Researcher: The binder covers a patch of strands, loops and helices on a CBS domain-containing protein from Halobacteriales.

The target is: MVTHDTVRDVLVPDFVGASESDSVPASARLLLEERTDHLVVLRGTDPVGLVSTHDLLGRFLTGDAADATLGDVMTTDYETITPDVSVEAAADRFIGSSKPLLVVENGKLMGLLTERDLLTAPQGDPYEQALPIDESTDNTDADAASQGICEDCGAFTRSLTVTDGRSLCSDCLDV

The starting minibinder, 67 residues long, is: PPEIRLPVQLPGAPEPVEVAAPADGPERDEAIRRVQAALPPGLPREEAEFRLAFLIRRYYREYFALQ

Modeller: That surface mixes hydrophobic side chains with many acidic ones, and the binder meets it mainly through its second helix. All structures and binding changes here are computed, not measured.

Researcher: Tell me whether D24W, A53E and Q67F leave the binder binding better or worse than the parent sequence, our best so far.

Modeller: Far worse, the model predicts. Binder loop residues D24 and Q67 have no lasting contacts, while A53 grazes target D22, A26 and L30. Glutamate may be repelled by D22, but the variant cannot be placed reliably, so its contacts are unknown.

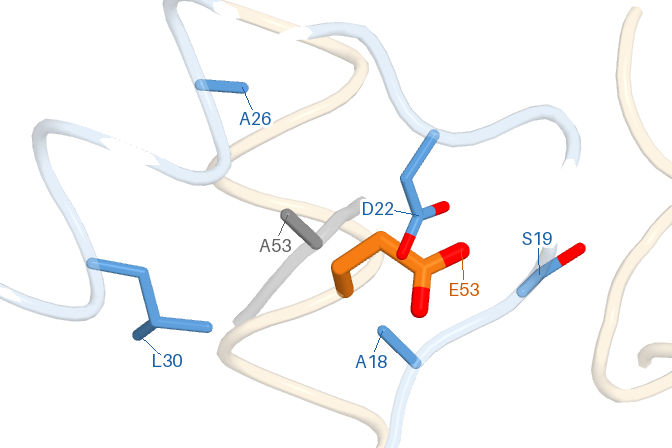
A53E on the parent's pose near target D22, A26 and L30, with the old side chain gray, the new one orange and target residues blue. These views use one predicted model apiece and draw its polar contacts as dashes; the text follows the consensus of the predictions, so the two can differ.

Researcher: Would you expect A53S, R58K and F64I to destabilise the complex?

Modeller: Yes, likely severely, with no dependable pose. Binder R58 hydrogen-bonds to the target's E151 backbone, and F64 rests on target F15, L42 and L109. The shorter replacements may not reach, and serine adds polarity beside target L30.

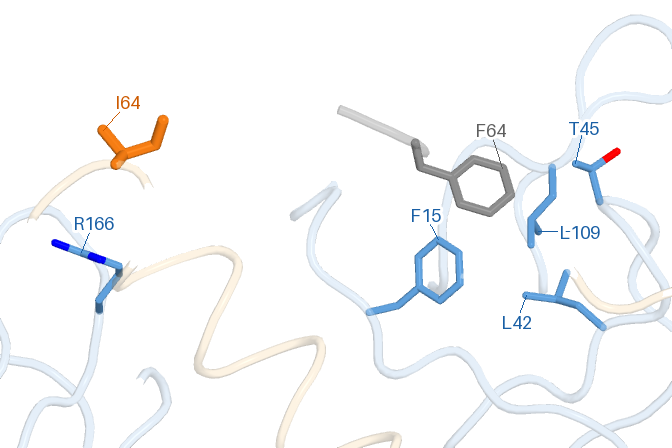
F64I on the parent's pose near target F15, L42 and L109.

Researcher: Would the R28M, F50I, F54Y variant bind better or worse?

Modeller: Much worse in prediction, and its placement is uncertain. Methionine cannot keep binder R28's hydrogen bond to the target's S21 backbone. Binder F50 covers target A26, R29, L30 and I149, perhaps too broad a patch for isoleucine. Binder F54 leans on target E151; tyrosine's effect is unclear.

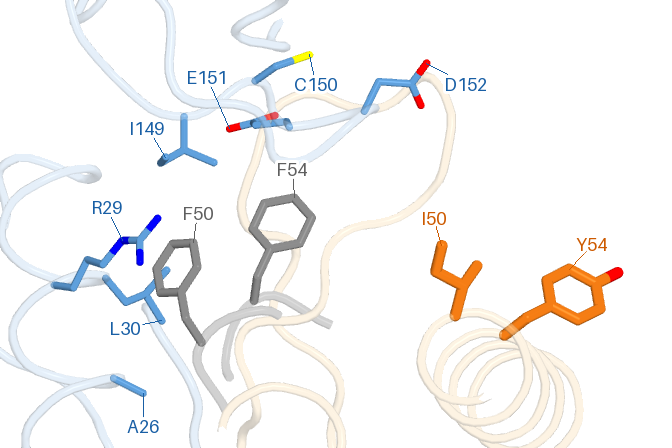
F50I and F54Y on the parent's pose near target R29, L30 and E151.

Researcher: Do P11D and R28Y leave binding better or worse?

Modeller: Predicted binding is far worse, without a trustworthy pose. Binder P11 sits against target D152, so aspartate may bring like charges together. The arginine that bonds to target S21 also goes.

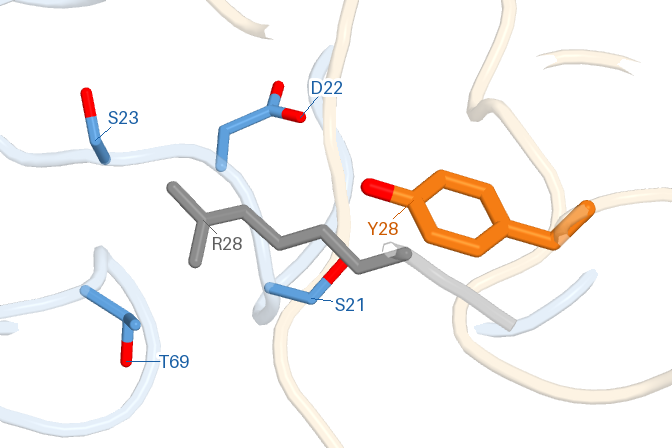
R28Y on the parent's pose near target S21, D22 and S23.

Researcher: Would P11Y, F50E and I56L destabilise the complex?

Modeller: Yes, probably greatly; no clear arrangement emerges. Glutamate would put charge against target A26 and L30, a plausible cost. The other mutations reshape the binder where it meets target D152, A18 and S19.

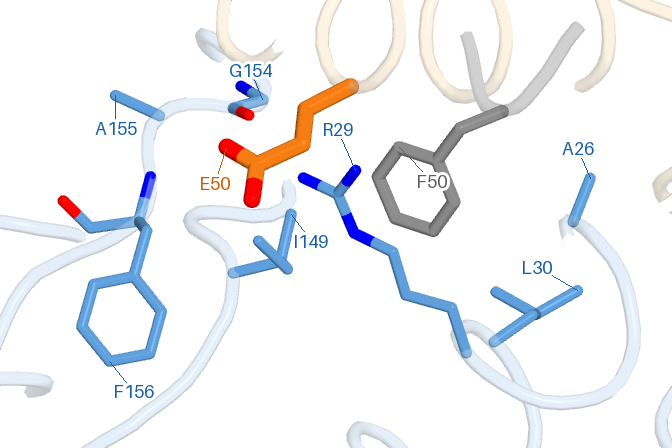
F50E on the parent's pose near target A26, R29 and L30.

Researcher: Would a variant with A23Y, R28Q, F50Q and Y63N bind better or worse?

Modeller: Far worse by prediction, with its position unresolved. It loses the rings of binder F50 and Y63, the latter lying on target T45, and alters both binder residues beside target S21. No single mutation can be blamed.

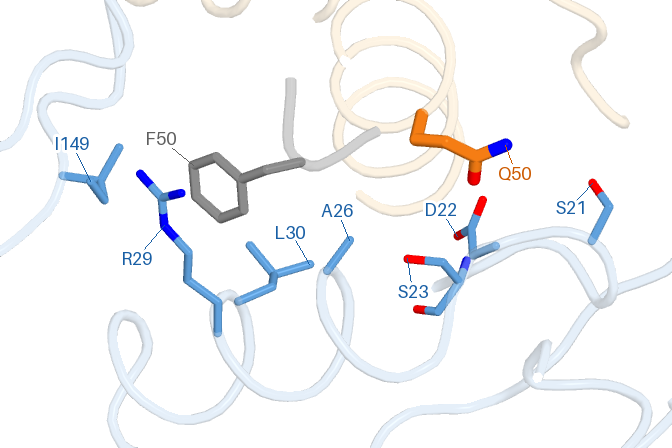
F50Q on the parent's pose near target A26, L30 and I149.

Researcher: Tell me whether L10F, R61K and F64I improve or weaken binding.

Modeller: They weaken predicted binding sharply, leaving no reliable pose. Binder L10 has no steady partner, and lysine keeps the charge R61 uses to pair with target E151. Both trials with F64I fare badly, suggesting that the ring matters, though neither isolates it.

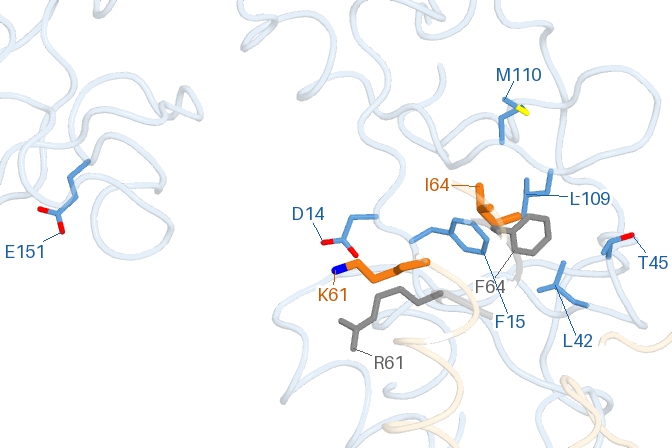
R61K and F64I near target E151, F15, L42 and L109.

Researcher: Would you expect Q9R, Q36E, F54R and I56K to destabilise the complex?

Modeller: No, it is likely stabilised, and this becomes the parent sequence. In a shifted pose, binder R54 leaves target E151 to lie on L30 and form a salt bridge with E33. Binder K56 keeps isoleucine's packing on target A18 and S19, adding a hydrogen bond to S19 and a salt bridge to D22. Long, positive side chains plausibly suit this surface because their stems pack while their tips reach acids. Binder R9 and E36 make no steady target contact.

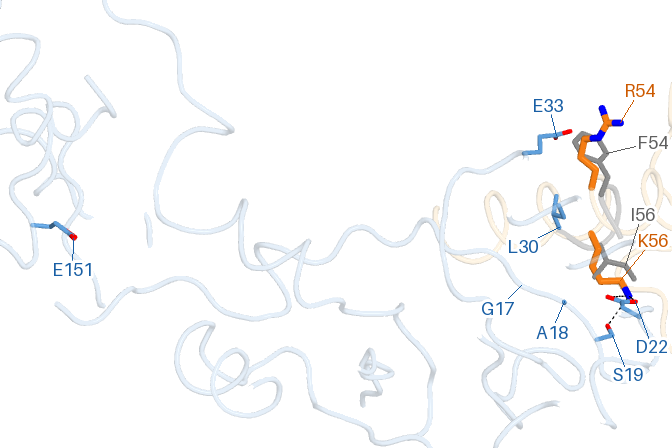
I56K and F54R near target S19, D22, L30 and E33.

Researcher: Would the F50Y, L55F variant bind better or worse than that parent?

Modeller: Worse, as modelled. Binder Y50 stays on target R29 and L30 and adds a hydrogen bond to E33, while position 55 remains off the interface. The pose moves, and binder D24 leaves target S19 and S21, but the contacts give no clear cause.

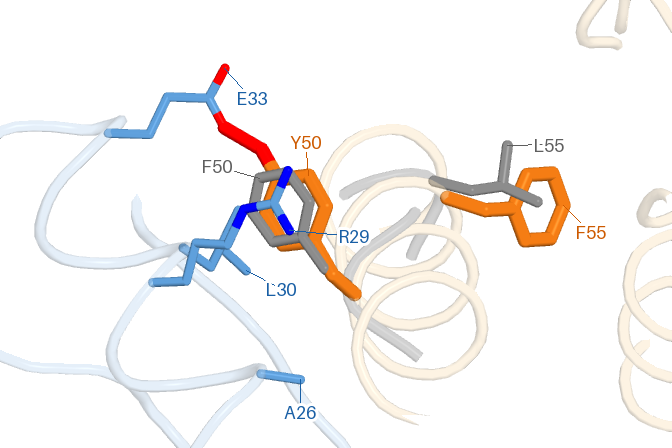
F50Y and L55F with target A26, R29, L30 and E33.

Researcher: Do E46D, Y60L and F64A leave binding better or worse?

Modeller: Far worse in the model, which cannot settle on a pose. Binder E46 only brushes the target. Binder Y60 lies on target G17 and L42 and hydrogen-bonds to the G44 backbone, while F64 covers target F15 and L109. Removing both rings probably leaves that patch poorly filled.

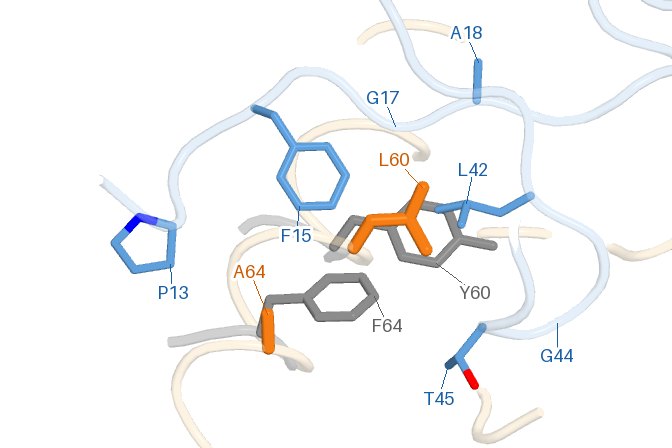
Y60L and F64A on the parent's pose near target F15, L42 and G44.

Researcher: Would F50Y with Y59F destabilise the complex?

Modeller: No, it is likely stabilised, and both mutations carry forward. Binder Y50 extends the ring's packing from target R29 and L30 to A26 and E33. Position 59 stays clear of the target, but the pose shifts and binder R9 pairs with target D174. Since F50Y also appears in a losing trial, its effect seems to depend on the accompanying mutation.

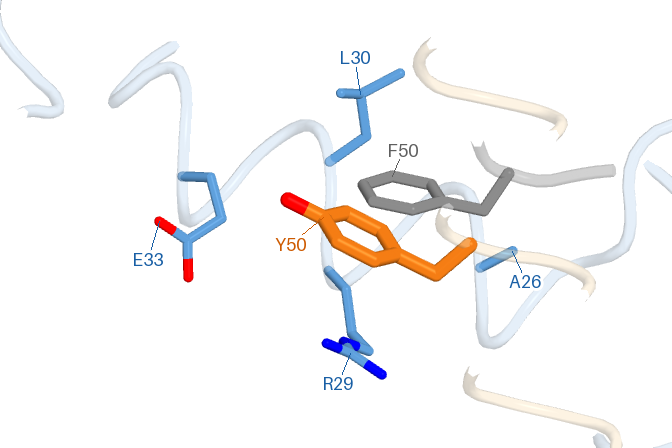
F50Y, with the old binder laid onto the new pose, near target A26, R29, L30 and E33.

Researcher: Would the P1S, A53L, Y60I, Y63L variant bind better or worse?

Modeller: The prediction is much worse. Binder S1 gains a hydrogen bond to target D46, and L53 presses on target D22, A26, S27 and L30. However, binder I60 lacks tyrosine's hydrogen bond, in this parent to target S19, and L63 scarcely reaches target T45. Binder R9 also loses target D152 and D174. Leucine at 53 may wedge the helix out of place.

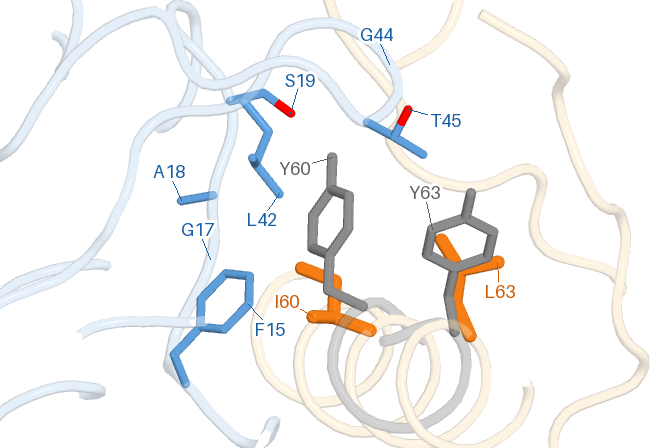
Y60I and Y63L near target S19, L42 and T45.

Researcher: Tell me whether V35A, Y50F, R51N and Y60W leave binding better or worse.

Modeller: Far worse, as computed. Shortening binder V35 and R51 removes their hold on target V175, and F50 retains only target R29 and L30. Binder W60 still covers target G17 and L42 but loses the S19 hydrogen bond, so a ring alone may not suffice.

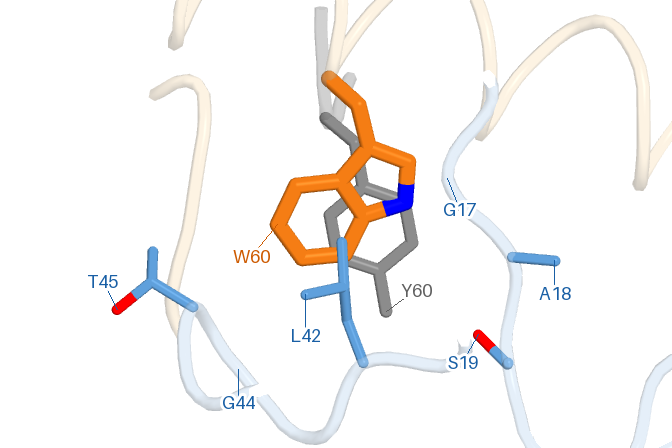
Y60W near target G17, S19 and L42.

Researcher: Would you expect A21I, A23V and P40Q to destabilise the complex?

Modeller: No, it is likely stabilised, giving a new parent sequence. Binder I21 and Q40 make no steady target contact, and V23 just grazes target T45. Elsewhere, binder R45 gains a hydrogen bond to the target's A66 backbone, while R9 trades target D174 for V175. The benefit may be indirect; the contacts do not explain it.

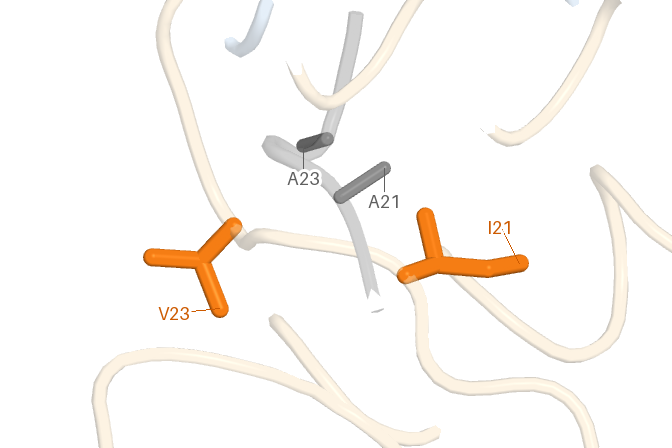
A23V and A21I, with no target residue close enough to draw.

Researcher: Would the R9K, Y50R, A65V variant bind better or worse?

Modeller: Far worse in prediction, with no credible pose. Binder R9 pairs with target D152, and A65 has no steady contact. Binder Y50 lies on target R29 and L30 and now hydrogen-bonds to D174. Arginine there might be repelled by R29, despite the surrounding acids.

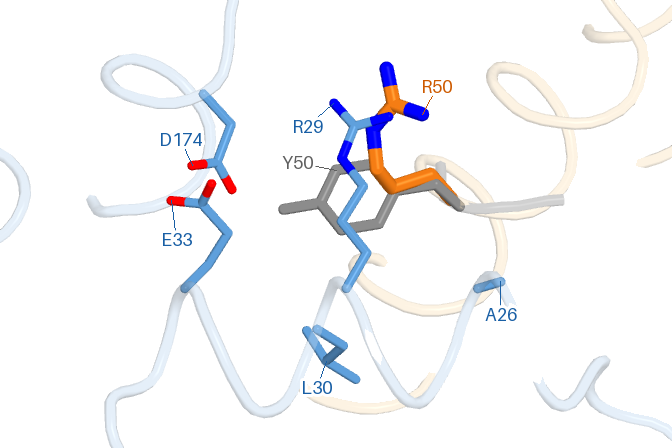
Y50R on the parent's pose near target R29, L30 and D174.

Researcher: Which design is best overall?

Modeller: The one carrying Q9R, A21I, A23V, Q36E, P40Q, F50Y, F54R, I56K and Y59F. Its interface is confidently modelled, and its predicted binding is far better than at the start.

Its sequence is: PPEIRLPVRLPGAPEPVEVAIPVDGPERDEAIRRVEAALQPGLPREEAEYRLARLKRRFYREYFALQ

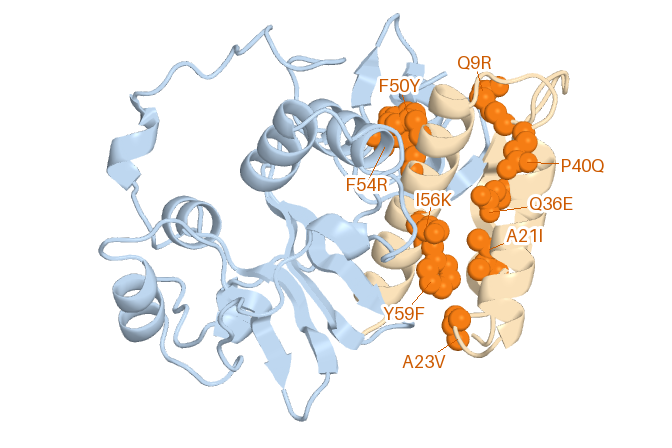
The final complex, with the target pale blue, the binder pale orange and mutated side chains as orange spheres.

Researcher: What does this target want from a binder?

Modeller: The predictions favor positive side chains facing its acids: binder K56 at target D22, R54 at E34 and D174, R57 and R61 at D14 and E34, R58 at D171, and R9 at D152. They also favor rings: binder Y50 on target R29 and L30, Y60 on L42 with its hydroxyl bonded nearby, Y63 on T45, and F64 on F15, L42 and L109.

They argue against removing those rings, replacing the small binder A53, or putting an acid beside target D22 or D152. Every trial combines mutations, so these preferences remain inferences.